Client: My target is a cyclophilin TM1367-like domain-containing protein from the TACK group: MSGARIPIVVHVEGLEEVEGELHRFAAPLTVDEVVKRLPIEGFVARWQNAVYIITEIRRGVEKSVTKLEKGDIFYWSPEQALGIALSQHAAPSQTIKIGSVGRGADEISKARVGARMRIFSKNV

My starting design is a 92-residue minibinder: MEREFREMERIADRQGDRYLRELIAEAEYFLQKLREAIAAGDREAAENYFNNFESFMRLIRRYQNRRRHGREARRFLRLYRRLMREARRLMQ

Structure prediction before any mutation:
Amino acid sequence: MSGARIPIVVHVEGLEEVEGELHRFAAPLTVDEVVKRLPIEGFVARWQNAVYIITEIRRGVEKSVTKLEKGDIFYWSPEQALGIALSQHAAPSQTIKIGSVGRGADEISKARVGARMRIFSKNV
Amino acid sequence: MEREFREMERIADRQGDRYLRELIAEAEYFLQKLREAIAAGDREAAENYFNNFESFMRLIRRYQNRRRHGREARRFLRLYRRLMREARRLMQ
Repeated sequence: MSGARIPIVVHVEGLEEVEGELHRFAAPLTVDEVVKRLPIEGFVARWQNAVYIITEIRRGVEKSVTKLEKGDIFYWSPEQALGIALSQHAAPSQTIKIGSVGRGADEISKARVGARMRIFSKNV
Repeated sequence: MEREFREMERIADRQGDRYLRELIAEAEYFLQKLREAIAAGDREAAENYFNNFESFMRLIRRYQNRRRHGREARRFLRLYRRLMREARRLMQ
């Protein structure tokens, strides 16, 4: 597999691992910064129809979106956060879509606030 | 409200409880974001930050209550109540 799609795993404490991927060409600078920092860990927080973790990533808006789809992985610039959308909804301001977990969103939707979430590279 | 978080952190430090310390830091982060959202007039953001703050505070309370009893637990509960009261006041 080329570097255009980067396989990852998302694991929330107490849940099953979920496979996803980052899409380099969707937001190359943001995705490269995320990949460089994997593994990334934080406590689950919620924004209505999404879960997210606060990171040390500082990135400006690259290719912001106004809508997220279920399973979208996104970077939320004002929060310095990585998130996963649990349904289709309006994106928070300054949000960059960077990948997807697809139907893995169903497992992630079981996450409790305060559980540890870890995002890491799938070795391939 | 900074004083209350510092006192909670001291309790966590005396207990040697890094997990509790980390949860307290997360709660403080969301209260700070709540204050910022209110100052900016961003009602939607304020509600989301409040909900996250409340969730972390309730987790902290449940976690501490299972592990500790006596004077220290009662002191922690008073700090919890002060912080929750202030956060609710901000939402008025």

How does it sit?

Consultant: Its second and third helices lie across the target's strands. Binder Y19, E22, L23, E26 and F56 surround target F43, while binder F30 rests against target A45, Y52 and I54. Binder N48 and N52 hydrogen-bond to the target backbone, and binder Y29, K33 and Y49 engage target E79. All structures and binding effects here are computed predictions, not measurements.

Client: If N48I/Y49R were made, would binding suffer?

Consultant: Yes, predicted binding suffers badly. I48 still touches target W47 but loses the hydrogen bond to target Q48's backbone. R49 forms a salt bridge with target E79, while binder Y29 and K33 lose their links to it. The start remains our template, the best design so far.

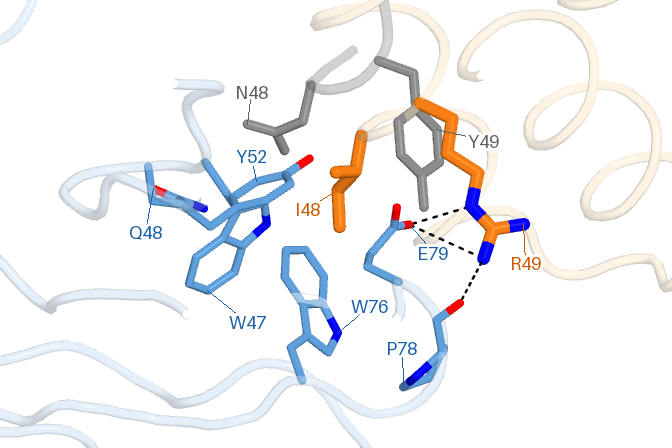
N48I/Y49R near target W47, Q48 and E79, with old side chains gray, new ones orange and target residues blue. The close-ups each come from a single predicted structure, whose polar contacts are dashed; some don't hold up in repeat predictions, and the text doesn't count them.

Client: Explain what E26V/F56M does to binding.

Consultant: It impairs modelled binding. V26 keeps contact with target F43, but M56 loses it and only grazes target V113 and G114. Flexible methionine probably covers this patch less well than a flat ring.

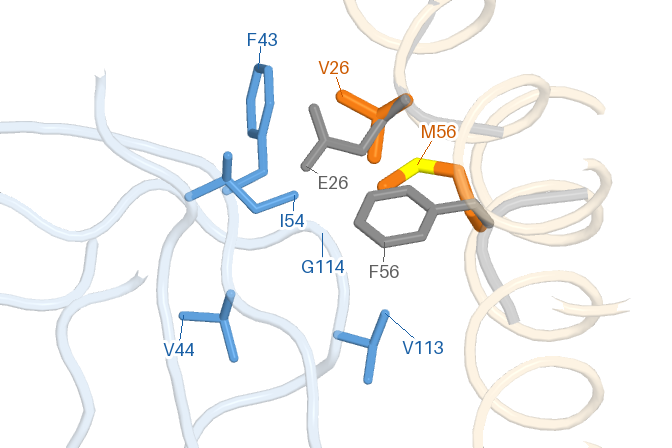
E26V/F56M near target F43, V113 and G114.

Client: Would it bind better or worse after Y19W/K33N/N52W?

Consultant: Far worse, by prediction, with no dependable placement on the target. Losing K33's salt bridge to target E79 or N52's hydrogen bond to target R46's backbone could matter, but neither is isolated.

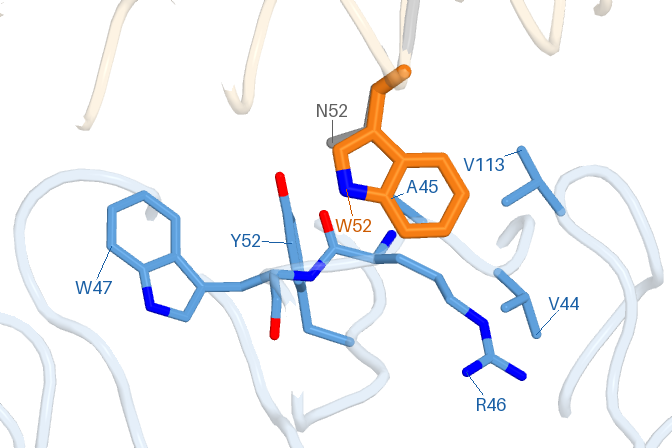
N52W laid onto the earlier design's pose, near target A45, R46 and W47.

Client: Does Y19R/E22R/S55G weaken or strengthen the grip?

Consultant: It strengthens the predicted grip, and this mutant becomes the template. R19 and R22 pair with target E13 and E41 respectively, while still leaning on target F43. Those salt bridges seem to outweigh losing E22's bridge to target R116 and placing positive charges beside it. G55 retains only faint contact with target V113.

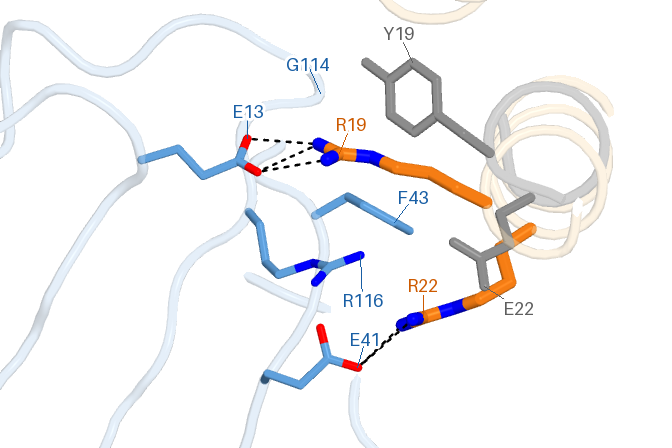
Y19R/E22R near target E13, E41, F43 and R116.

Client: How does R19K/F30W affect recognition of the target?

Consultant: Computed recognition suffers greatly. The shorter K19 loses the bridge to target E13, and binder Y49 loses its hydrogen bond to target E79. W30 keeps phenylalanine's partners, so its contacts reveal no cost of the larger ring.

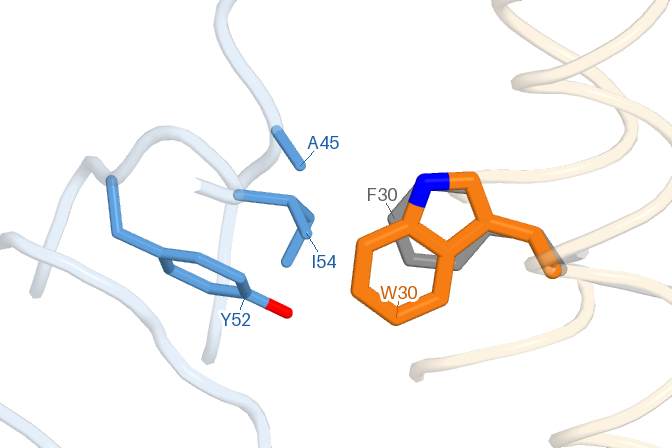
F30W near target A45, Y52 and I54.

Client: I need a binder at least as good as the template. Does F30V/F56L clear that bar?

Consultant: No, it is predicted to fall far short. V30 no longer reaches target A45, Y52 and I54, and L56 leaves target F43. Both replacements are hydrophobic, suggesting that size and shape matter too.

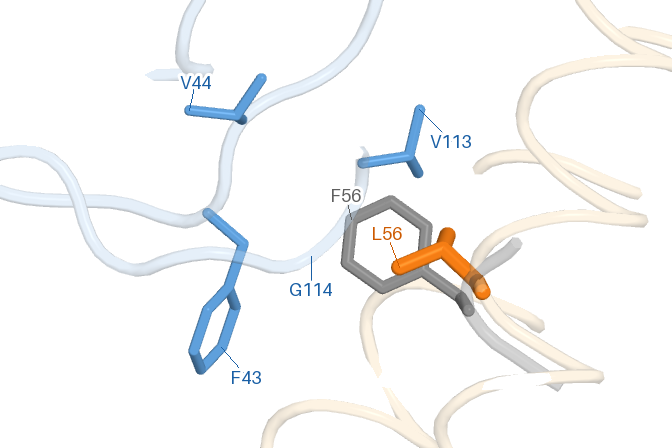
F56L near target F43, V113 and G114.

Client: Would binding suffer with R19G/E26Q/K33E?

Consultant: Yes, severely in the model. G19 has no side chain to reach target E13, and E33 turns attraction to target E79 into likely repulsion. Q26 stays against target F43.

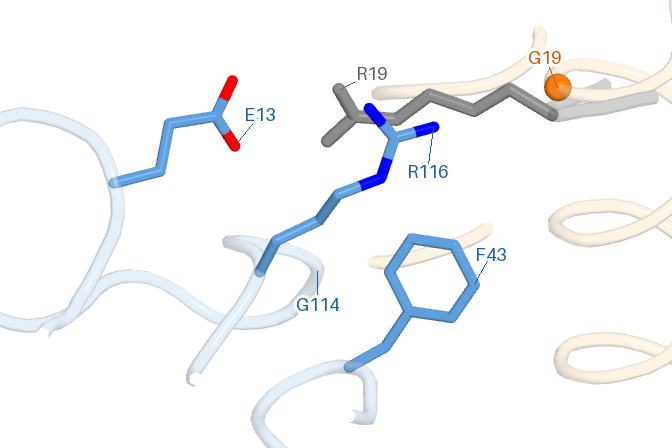
R19G near target E13, F43 and R116.

Client: What does E44N/A45S do to binding?

Consultant: It leaves predicted binding about the same, so the template stays. These third-helix positions give up a hydrogen bond to target Q48 and contact with target W47, which suggests both are dispensable.

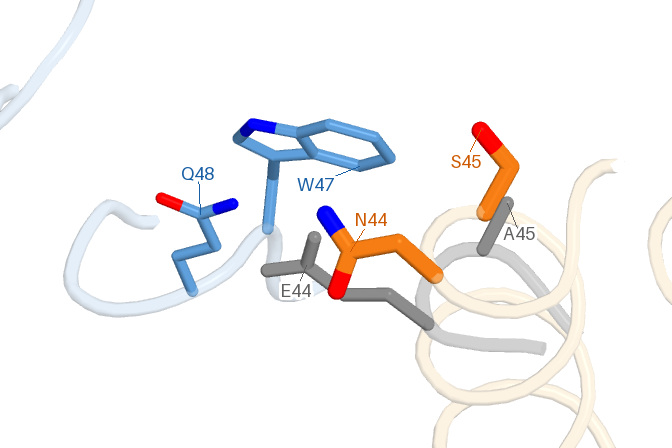
Binder E44N/A45S near target W47 and Q48.

Client: Better or worse after E26L/Y29V?

Consultant: Better, by prediction, and this mutant becomes the template. Leucine plausibly suits target F43's nonpolar ring more than glutamate does. V29 gives up contact with target I54 and a hydrogen bond to target E79, while binder K33 now nestles against that glutamate. Either replacement could be responsible.

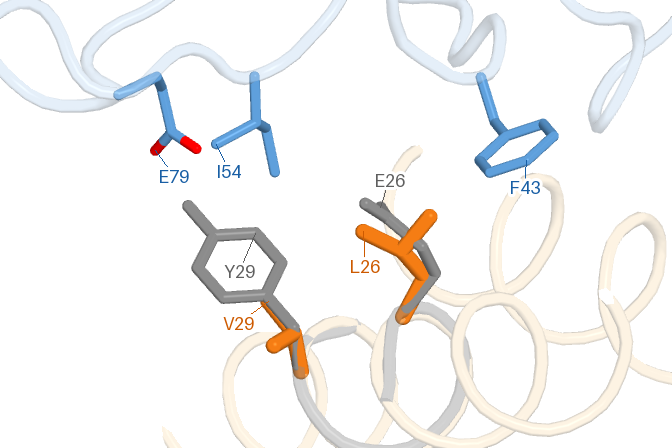
E26L/Y29V near target F43, I54 and E79.

Client: Does R19E/A45F tighten or loosen the hold?

Consultant: It loosens the modelled hold. E19 pairs with target R116 but abandons target E13 and F43. Binder F45 touches target W47 and W76, apparently without making up the difference.

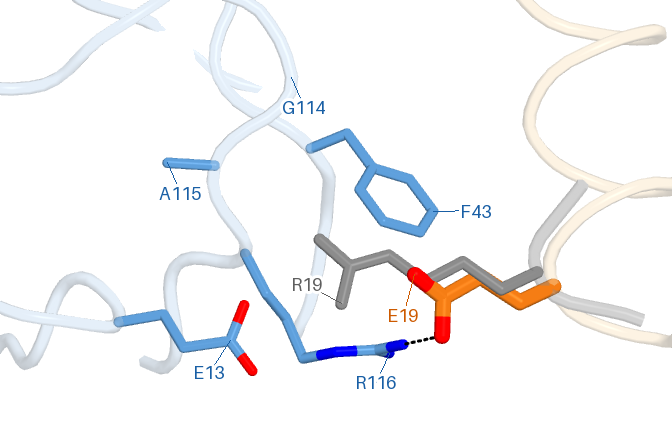
R19E near target E13, F43 and R116.

Client: Help me understand how R22F/F56I affects recognition.

Consultant: Predicted recognition drops sharply. F22 still meets target F43 but cannot form the salt bridge to target E41. Branched I56 keeps target V113 while losing target F43 and G114.

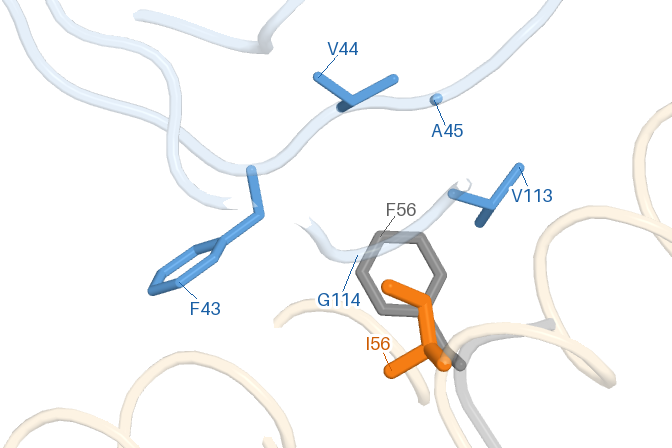
F56I near target F43, V113 and G114.

Client: Does R19K/F30W/N52Q at least match the template?

Consultant: No, it is expected to fall far short, and its position on the target is too uncertain to read contacts. R19K/F30W already fared badly, so the effect of lengthening binder N52 is unknown.

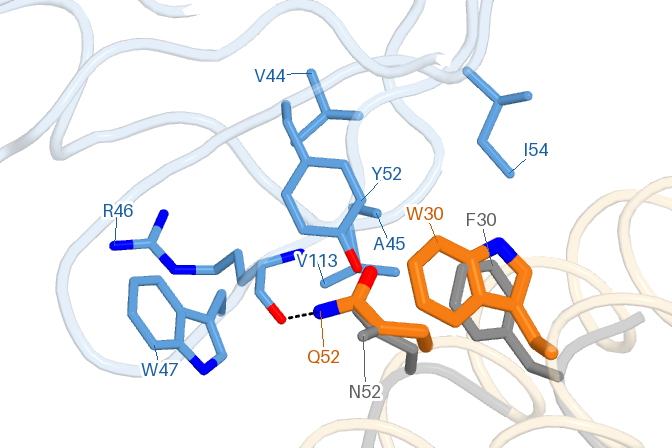
F30W/N52Q near target A45, R46, Y52 and I54.

Client: If Y49H/G55A were made, would binding suffer?

Consultant: Yes, computed binding suffers. The shorter H49 loses tyrosine's contact with target W47 and hydrogen bond to target E79. A55 settles against target V113 and binder N52 gains a hydrogen bond to target Y52, seemingly too little compensation.

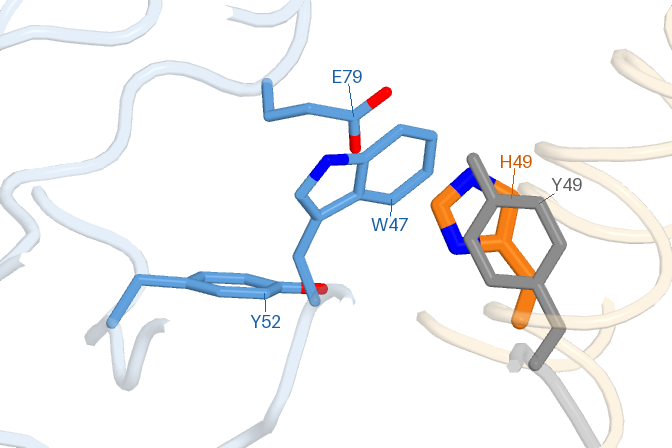
Y49H near target W47, Y52 and E79.

Client: Explain what E44R/A45T does.

Consultant: It leaves expected binding essentially unchanged, and the template stays. R44 only brushes target Q48, and T45 has no lasting contact with target W47. Even a charge reversal seems tolerated at binder position 44.

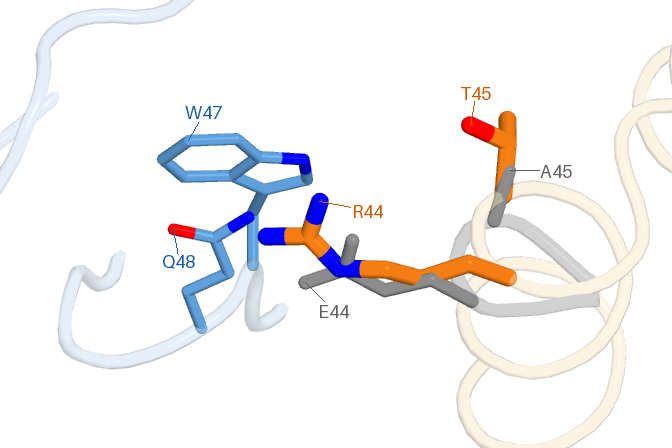
Binder E44R/A45T near target W47 and Q48.

Client: Would it bind better or worse after A45E/N48K?

Consultant: Much worse, in the model. Binder E45 loses target W47, while K48 keeps it but drops the hydrogen bond to target Q48's backbone. Other mutants tolerated losing position 45's contact, which points toward N48K, though the new negative charge could also hurt.

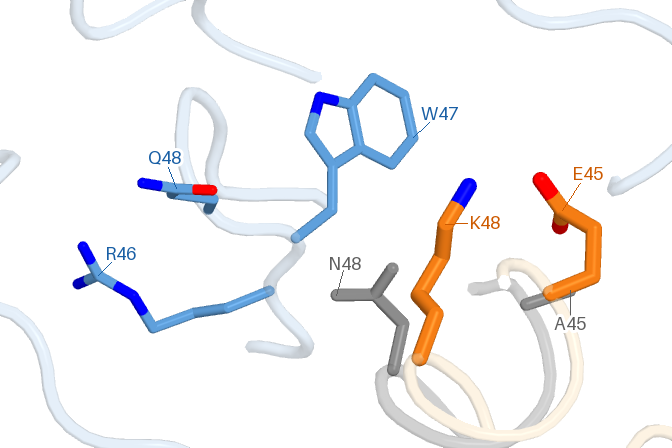
Binder A45E/N48K near target R46, W47 and Q48.

Client: Does F30N/G55D weaken or strengthen the grip?

Consultant: It greatly weakens the predicted grip, and no reliable bound arrangement emerges. Plausibly, polar asparagine cannot replace the ring against target A45, Y52 and I54, and aspartate is unwelcome beside nonpolar target V113.

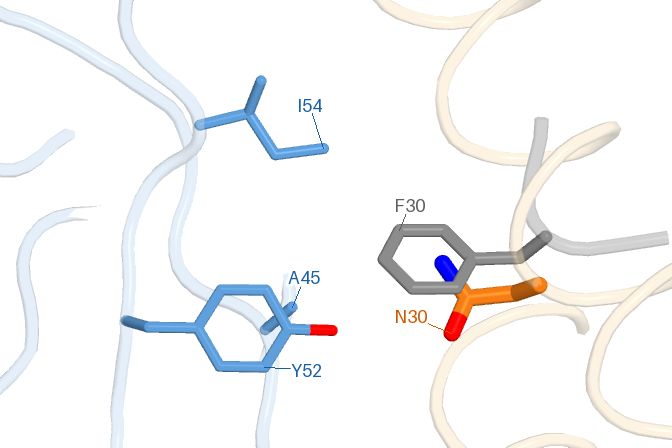
F30N near target A45, Y52 and I54.

Client: What is the effect of E44V/L59A on recognition?

Consultant: Predicted recognition improves, and this mutant becomes the template. V44 loses the hydrogen bond to target Q48, and A59 only skims target V113 and G114, so local contacts don't explain it. Elsewhere, binder N48 gains a hydrogen bond to target R46's backbone, and binder F56 reaches target V44 and A45. Perhaps the third helix settles closer.

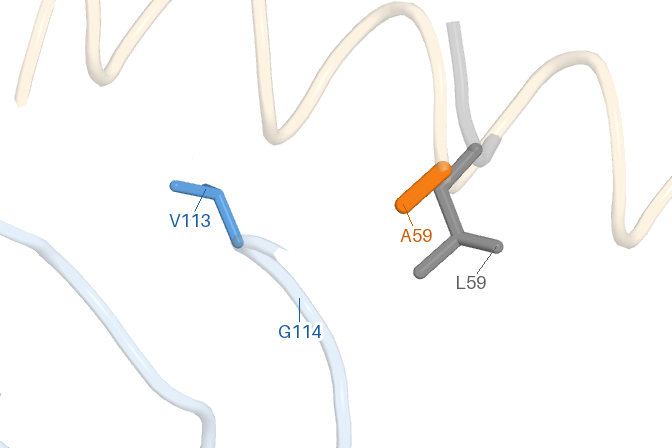
L59A near target V113 and G114.

Client: Which design is best overall?

Consultant: The one carrying Y19R/E22R/E26L/Y29V/E44V/S55G/L59A, predicted to bind far better than the start, with a confidently modelled interface: MEREFREMERIADRQGDRRLRRLIALAEVFLQKLREAIAAGDRVAAENYFNNFEGFMRAIRRYQNRRRHGREARRFLRLYRRLMREARRLMQ

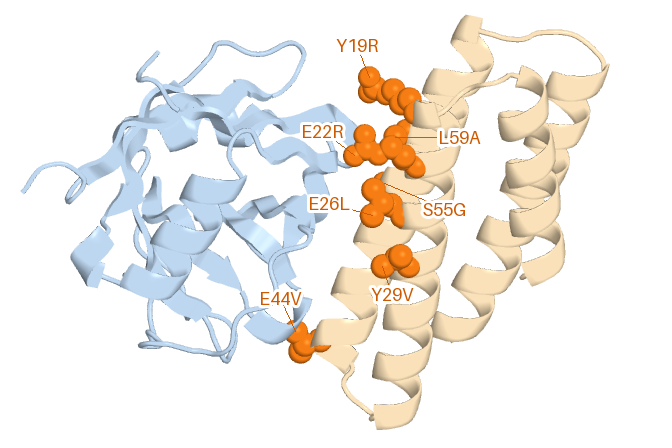
The whole final complex, with the target pale blue, the binder pale orange and side chains that differ from the start as orange spheres.

Client: So what does this target want from a binder?

Consultant: The predictions favor phenylalanine at binder positions 30 and 56, covering the target's strand surface, and leucines at 23 and 26 against target F43. Around that core, they favor binder R19, R22 and K33 opposite target E13, E41 and E79, binder Y49 hydrogen-bonding to that last glutamate, and binder N48 and N52 bonding to the target backbone. Small residues appear to suit binder positions 55 and 59, while 44 tolerates variety.

They argue against swapping out those phenylalanines, losing the backbone hydrogen bonds, shortening binder R19 or Y49, and placing acids opposite the target's glutamates. Since every mutant combines replacements, each single-position preference remains an inference.